A tyrosine on a loop, with acidic residues nearby, marks one end of the binding site on the target, 4-hydroxybenzoyl-CoA thioesterase from a Euryarchaeota archaeon. The site continues past a helix and along an exposed strand.

Target sequence: MAWMPDDKVDKLELQVRYADIDSYGHVNNAVYLSYFELARIEFLKKHLPKDSVEKLGIVVARVEVDYLSEIKLGDHVMCETWISSVGRTSIVFSSLLRKNDIVAARGKITMVHVNQHGRPEPLPGYYRDLVAQVPPIT

Starting minibinder, 93 residues: GRRRRAFDVTLREEDGRVILTMTVRARRLLNLRPLLELFPHITPRQVLDVGSNTILITAEVPESDLSDDDRERLLALARDPDFAAEIIRLFAQ

Here is the predicted structure of the unmutated complex.
């Protein structure tokens, strides 16, 4: 049986920059959020109507990160990103940072769709169609 | 003042593991380097809740991965009222 979930799971190759590295030779953990954010933006550009990403009012409500192993300058890093759930006003983006096929970090970012006053507002229904049915194995 | 950190740190033994739990009032994720200097082999989890401006950090290490000296130091730290103060100094703004 051929099952093809890859249309709903994005992969983004990341270059670890010298500016990302702390004095101990490892990527600063705050930079992991920047990696997740870049991957999330690329996901939205790929899967949403043209130009809708800049108009989408979503704000971060919750961040969960598991730090499983350090990332160093020179590591080949792949960020895998998918939508793991959609509620009435919320989206959960999940990401994995892989180095050499090893999961170095897991991220789960809960975002809330808000109106111009910062109040929660229902998401368009098409976001539910973007939820990954078989997410990457962690 | 008004931005003082509400900060709670505990260490406990549970089921052959040493478990660190830290709750901090903060608006952004903390730099974990100071924690990794104290416990270089842990795999921490950090959770930020934006609505409450709180961070929960948890980290676990099996006691079998610790030397007897490291285990004794961790247990002594868990009983030390100054342990929380030391962690707070490492994460101060």
């Amino acid at each position: 049986m051929a099952w093809m979930p890859d249309d709903k799971v994005d992969k983004l190759e990341l270059q670890v920059r010298y500016a990302d590295i702390d004095s101990y030779g490892h990527v600063n953990n705050a930079v992991y959020l920047s990696y997740f954010e870049l991957a999330r933006i690329e996901f939205l550009k790929k899967h949403l109507p043209k130009d809708s990403v800049e108009k989408l009012g979503i704000v971060v409500a919750r961040v969960e990160v598991d730090y499983l192993s350090e990332i160093k300058l020179g590591d080949h890093v792949m960020c895998e990103t998918w939508i793991s759930s959609v509620g009435r006003t919320s989206i959960v983006f999940s990401s994995l940072l892989r180095k050499n096929d090893i999961v170095a970090a897991r991220g789960k970012i809960t975002m809330v769709h808000v109106n111009q006053h910062g109040r929660p507002e229902p998401l368009p229904g098409y976001y539910r169609d973007l939820v990954a049915q078989v997410p990457p194995i962690t | 003042g008004r931005r003082r950190r509400a900060f709670d740190v505990t260490l406990r033994e549970e089921d052959g593991r040493v478990i660190l739990t830290m709750t901090v009032r903060a608006r952004r994720l903390l730099n974990l380097r100071p924690l990794l200097e104290l416990f270089p082999h842990i795999t921490p989890r950090q959770v930020l809740d934006v609505g409450s401006n709180t961070i929960l950090i948890t980290a676990e290490v099996p006691e079998s991965d610790l030397s007897d000296d490291d285990r004794e130091r961790l247990l002594a730290l868990a009983r030390d009222p100054d342990f929380a103060a030391e962690i707070i100094r490492l994460f101060a703004q």

All structures and binding effects here are inferred by computation, and none is measured. Each trial mutates the parent, meaning the best binder so far. At the start, the binder's third strand pairs with the target's strand, while its first helix faces target Tyr24.

Binder Arg33, in the first helix, forms salt bridges with target Asp22 and Glu70, rests on Tyr24 and hydrogen-bonds to His26. Is Arg33Ile a better binder, a worse one, or equivalent?

Prediction: A much worse binder. Isoleucine lies against target His26, Asn29 and Tyr32, and binder Leu32 loses its hold on target Asn29. A hydrocarbon side chain probably suits this polar patch poorly.

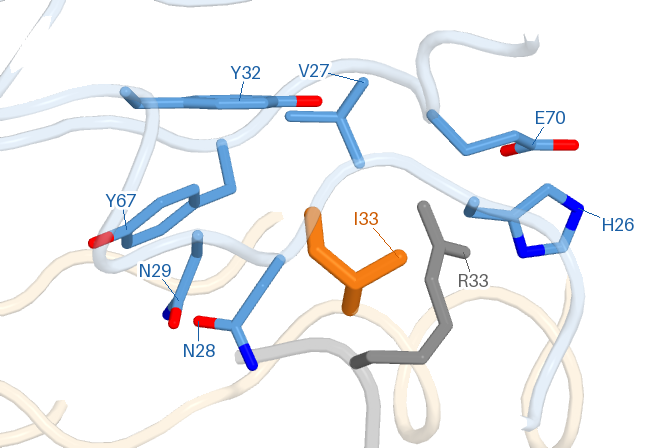
Arg33Ile near target His26, Asn29 and Tyr32, with the old side chain gray, the new one orange and target residues blue. In every panel, a dashed line is a polar contact in that particular model; the text counts only contacts that most of the models share.

Binder Leu29, in a loop, touches target Leu33 and Val63, and helix residue Leu36 grazes target Glu70. Binder Gln46 and Leu48 pair through their backbones with target Val65 and Val63. Is it true that Leu29Ile/Leu36Met/Gln46Glu/Leu48Ile would impair recognition?

Prediction: True, severely. No reliable complex emerges. Isoleucine's earlier branching may fit badly, or glutamate may be repelled by the target's acidic residues, but these effects cannot be separated here.

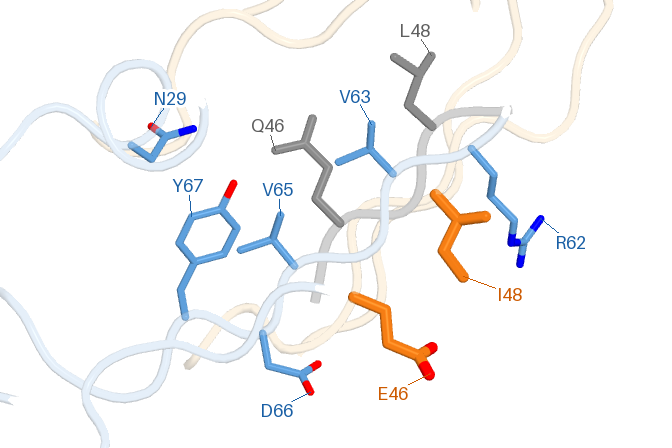
Gln46Glu and Leu48Ile, overlaid on the parent's pose beside target Val63, Val65 and Tyr67.

On the binder's third strand, Arg45 forms salt bridges with target Glu64 and Asp66. Is Arg45Val likely to gain or lose affinity?

Prediction: Likely to lose a great deal. The variant finds no convincing placement, plausibly because valine has neither the charge nor the reach to engage those carboxylates.

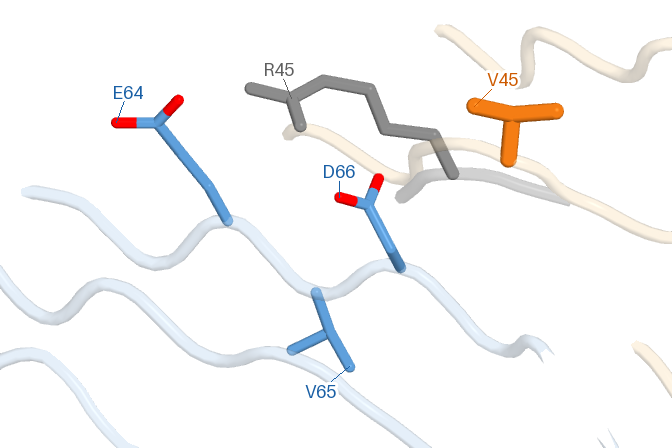
Arg45Val, overlaid on the parent's pose beside target Glu64, Val65 and Asp66.

Binder Leu48 shares a backbone hydrogen bond with target Val63. Does Leu48Arg make the binder weaker?

Prediction: Yes, far weaker, with no dependable binding geometry. Arginine could make the same backbone bond, so the likelier trouble is a long, charged side chain beside a hydrophobic valine.

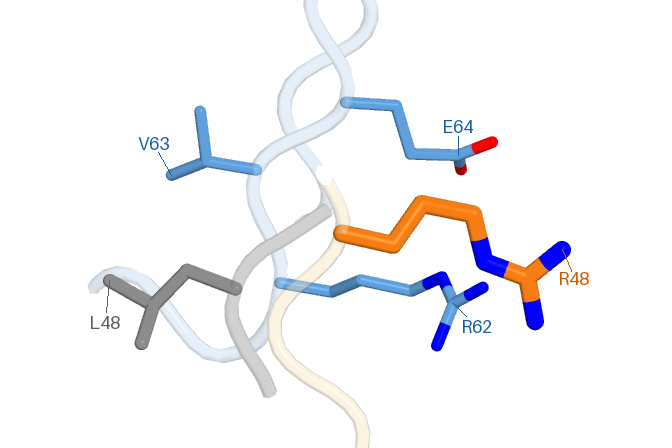
Leu48Arg, overlaid on the parent's pose beside target Arg62, Val63 and Glu64.

The backbone of binder loop residue Leu30 bonds to target Asn29. On the binder's strand, Arg45, Gln46 and Asp49 engage target Glu64 and Asp66, Val65, and Arg62, respectively. Is Leu30Met/Arg45Ile/Gln46Glu/Asp49Asn better, worse, or equivalent?

Prediction: Much worse. Its position on the target is uncertain. Neutralizing both of the strand's salt-bridging residues is a plausible cause.

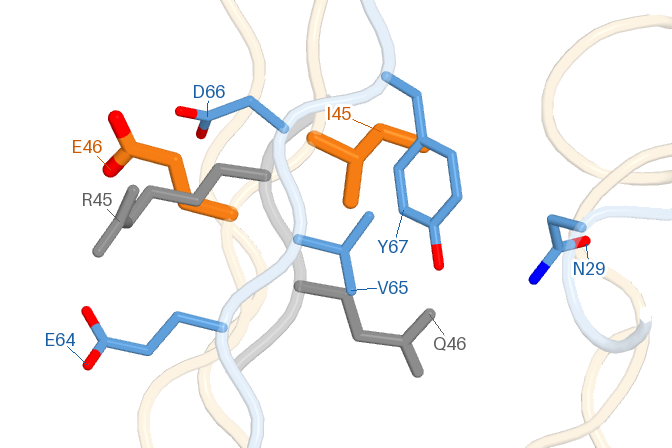
Gln46Glu and Arg45Ile, overlaid on the parent's pose along target Glu64 to Tyr67.

Binder loop residue Leu32 touches target Asn29 and Tyr67. Binder Arg33 and Glu37 meet the target's Tyr24 loop, and Arg45 its acidic strand. Would Leu32Glu/Arg33Gln/Glu37Gln/Arg45Lys impair recognition?

Prediction: Yes, greatly, leaving no trustworthy pose. Lysine preserves a positive charge, but losing a hydrophobic contact and the salt bridges at binder position 33 together may cost too much.

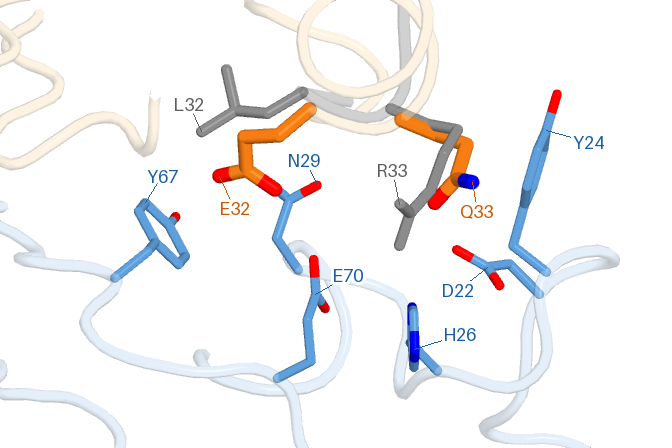
Arg33Gln and Leu32Glu, overlaid on the parent's pose near target Asp22, Tyr24, Asn29 and Tyr67.

Binder Thr58 sits on the fourth strand and makes no lasting contact with the target. Should Thr58Val gain or lose affinity?

Prediction: It should lose heavily. No clear docking emerges, and the contacts do not explain why.

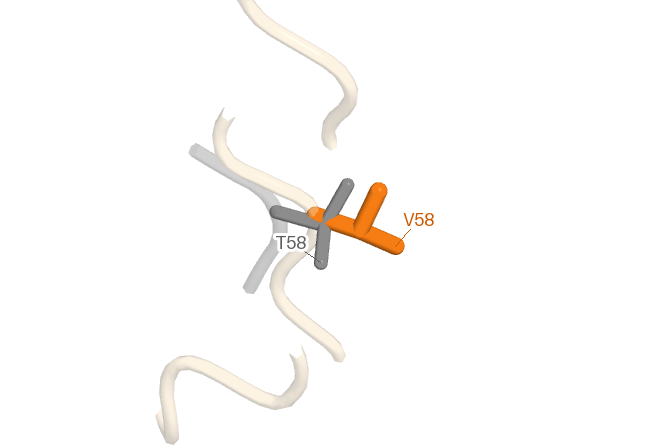
Thr58Val, overlaid on the parent's pose, with no target residue close enough to draw.

In the binder's loops, Leu29 touches target Leu33 and Val63, Asn31 brushes target Asn28 and Asn29, and Val50 rests on target Val60 and Ala61. Binder Leu48 pairs with target Val63. Does Leu29Thr/Asn31Tyr/Leu48Lys/Val50Gln weaken binding?

Prediction: Yes, sharply, and the complex cannot be modelled with confidence. Three hydrophobic side chains become polar or charged, probably a poor match for this nonpolar surface.

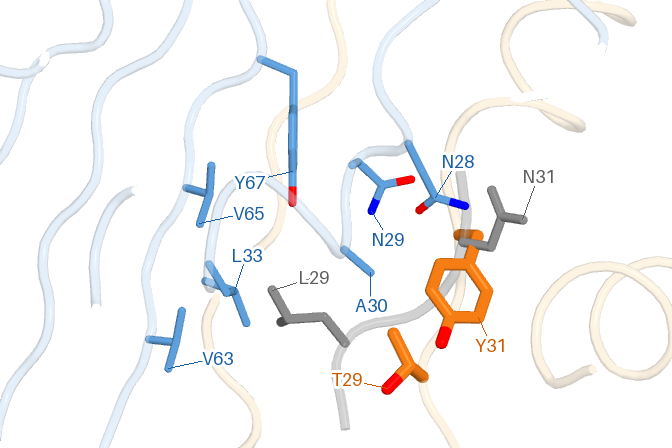
Leu29Thr and Asn31Tyr, overlaid on the parent's pose near target Asn28, Asn29, Leu33 and Val63.

Binder Glu37 hydrogen-bonds to target Tyr24, while binder Arg45, Gln46 and Asp49 hold the target's strand by salt bridges and backbone pairing. Is Glu37Trp/Arg45Gln/Gln46Leu/Asp49Leu better, worse, or equivalent?

Prediction: Far worse, with no reliable new contacts to inspect. Again the charges facing target Arg62, Glu64 and Asp66 disappear, which may contribute.

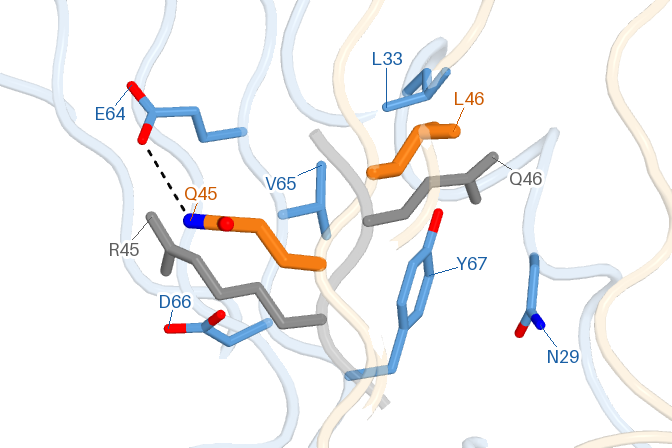
Gln46Leu and Arg45Gln near target Glu64, Val65, Asp66 and Tyr67.

Binder Ala92 lies in the third helix and makes no lasting contact with the target. Is it true that Ala92Met would impair recognition?

Prediction: Not true; recognition improves, and this variant becomes the parent. Methionine also stays off the target. Elsewhere, binder Leu29 gains target Ala30, and binder Asn31 gains target Asn28 and a hydrogen bond to Asp22. Some contacts with target Asn29 are lost, as is the salt bridge from binder Arg33 to target Asp22. The benefit is presumably indirect, perhaps through the binder's own packing.

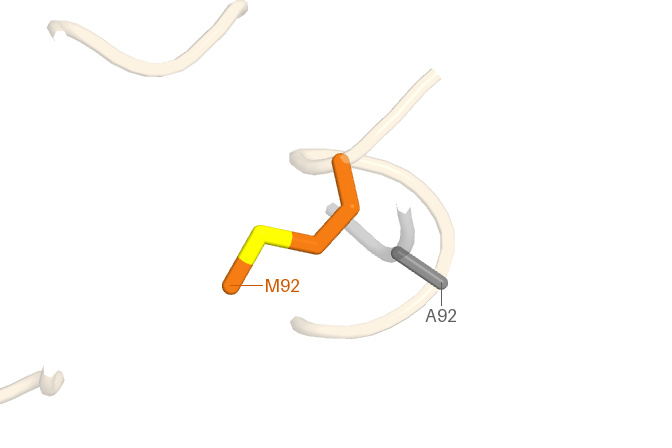
Ala92Met, with the old binder overlaid on the new pose and no target residue close enough to draw.

In this parent, binder Leu48 both pairs with and leans against target Val63. Is Leu48Ile alone likely to gain or lose affinity?

Prediction: Likely to lose substantially. Both contacts survive, binder Leu29 gains target Val65, and binder Asn31 loses a hydrogen bond to the backbone of target Asn29. These small shifts hardly explain so large a drop, though leucine's exact shape may matter.

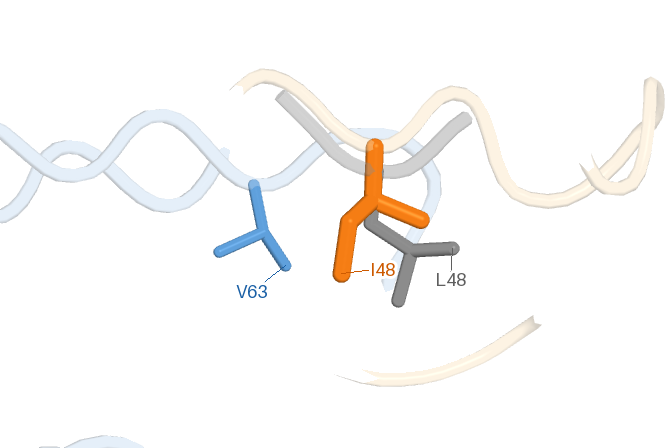
Leu48Ile beside target Val63.

Binder loop residues Leu32 and Pro44 touch target Tyr67. Binder Arg33 meets target Tyr24, His26 and Glu70, and Leu90, in the third helix, grazes target Tyr24. Does Leu32Met/Arg33Glu/Pro44Asp/Leu90Ile make a weaker binder?

Prediction: Yes, much weaker. Binder Asp44 keeps proline's contacts, but Met32 only skims target Asn29, and Ile90 has no steady partner. Binder Glu33 sits close to target Asp22, which loses its bond to binder Asn31. Charge repulsion and lost packing may both contribute.

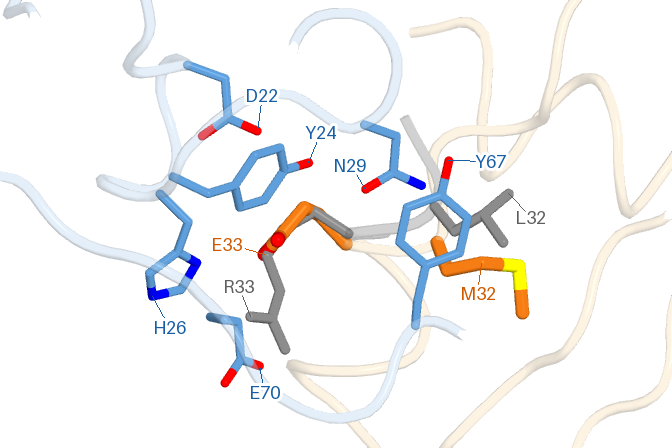
Arg33Glu and Leu32Met near target Asp22, Tyr24, His26, Asn29 and Tyr67.

Binder loop residue Arg28 has no regular target partner. Binder Glu37 touches target Tyr24, Arg45 bridges target Glu64 and Asp66, and Leu48 covers target Val63. Is Arg28Phe/Glu37Gly/Arg45Lys/Leu48Ala better, worse, or equivalent?

Prediction: Much worse, with no settled pose. Glycine may loosen the helix, lysine may span the two acids less well, and alanine offers little packing surface.

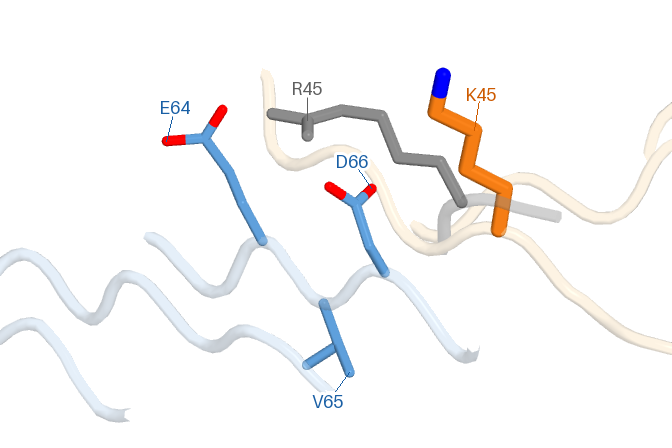
Arg45Lys beside target Glu64, Val65 and Asp66.

In the binder's first helix, Arg33 meets target Tyr24, His26 and Glu70, Leu36 brushes target Asn29, and Glu37 rests on target Tyr24. Binder strand residue Val47 touches target Arg62 and Glu64. Would Arg33Ser/Leu36Arg/Glu37Ala/Val47Thr impair recognition?

Prediction: No; recognition improves, and all four mutations join Ala92Met in the parent. Binder Ser33 hydrogen-bonds to target Asp22, and both Ser33 and Ala37 lie against target Tyr24. Binder Arg36 bonds to target Asn29 and touches Glu70, while binder Thr47 keeps valine's contacts. Moving arginine one helical turn and removing a glutamate may suit this acidic region, though no single mutation can take the credit.

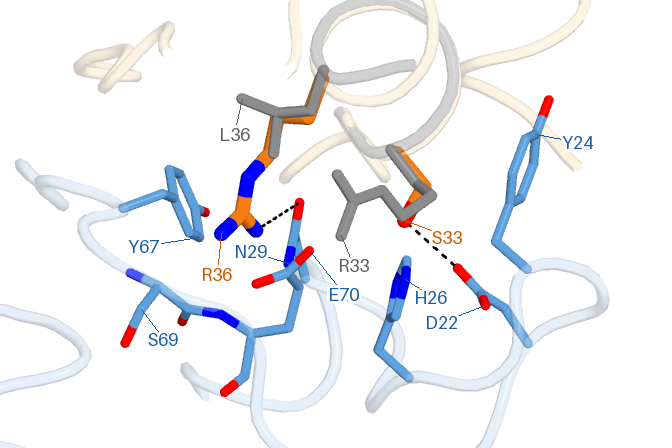
Arg33Ser and Leu36Arg near target Asp22, Tyr24, Asn29 and Glu70.

Binder Asp8, on the first strand, makes no lasting contact with the target. Is Asp8Glu likely to gain or lose affinity?

Prediction: Likely neither; affinity probably holds, and the parent is retained. Glutamate keeps the charge and likewise has no steady target partner.

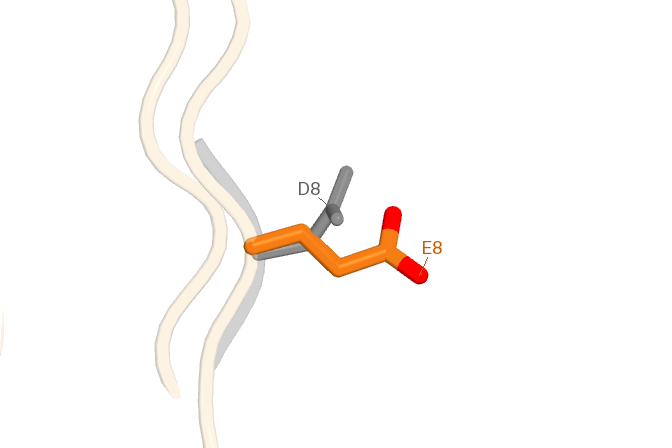
Asp8Glu, with no target residue close enough to draw.

Binder Pro44, just before the third strand, nestles against target Tyr67 and bonds to its backbone. Does Pro44Leu weaken binding?

Prediction: Yes, greatly. Leucine keeps both contacts, and binder Arg36 gains a bond to the backbone of target Tyr67. However, binder Leu29 and Asn31 lose contacts with target Asn28, Asn29 and Ala30. Proline's rigidity may help hold these parts of the interface in alignment.

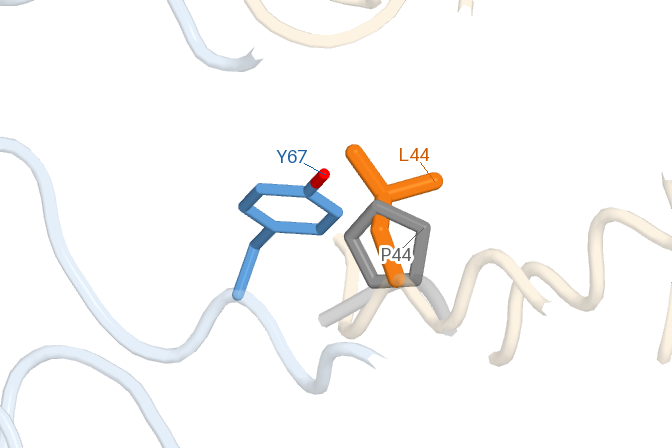
Pro44Leu beside target Tyr67.

The best design overall carries Arg33Ser/Leu36Arg/Glu37Ala/Val47Thr/Ala92Met and is predicted to bind better than the start, through a confidently modelled interface.

Final sequence: GRRRRAFDVTLREEDGRVILTMTVRARRLLNLSPLRALFPHITPRQTLDVGSNTILITAEVPESDLSDDDRERLLALARDPDFAAEIIRLFMQ

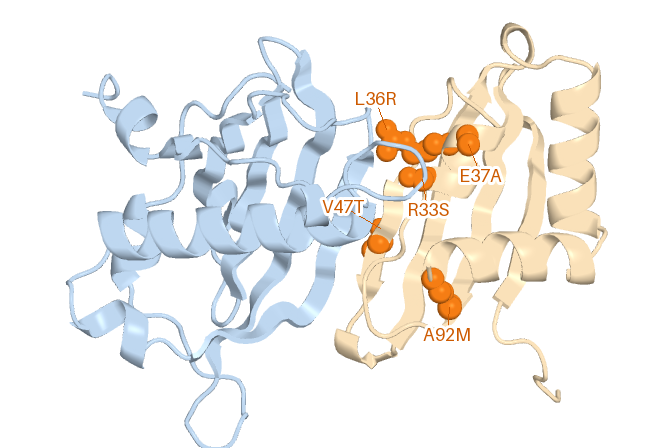
The final complex, with the target pale blue, the binder pale orange and side chains that differ from the start as orange spheres.

The predictions favor a binder whose backbone at positions 44, 46, 48 and 50 pairs with target Tyr67, Val65, Val63 and Ala61. Along that stretch they favor proline at 44, arginine at 45 facing the acidic strand, and leucine specifically at 48. Hydrophobic binder residues at 29, 32 and 50 cover nonpolar target surface, although they are tested only in combinations.

Near target Asp22, Tyr24 and Glu70, the favored binder set is a small hydrogen-bonding residue at 33, arginine at 36 and alanine at 37, with Asn31 adding polar contacts. Methionine at 92 appears to help indirectly. The predictions argue against isoleucine and probably an acid at 33, an uncharged residue at 45, and charge or earlier branching at 48. They also warn that a mutation away from the interface, such as Thr58Val, can be costly.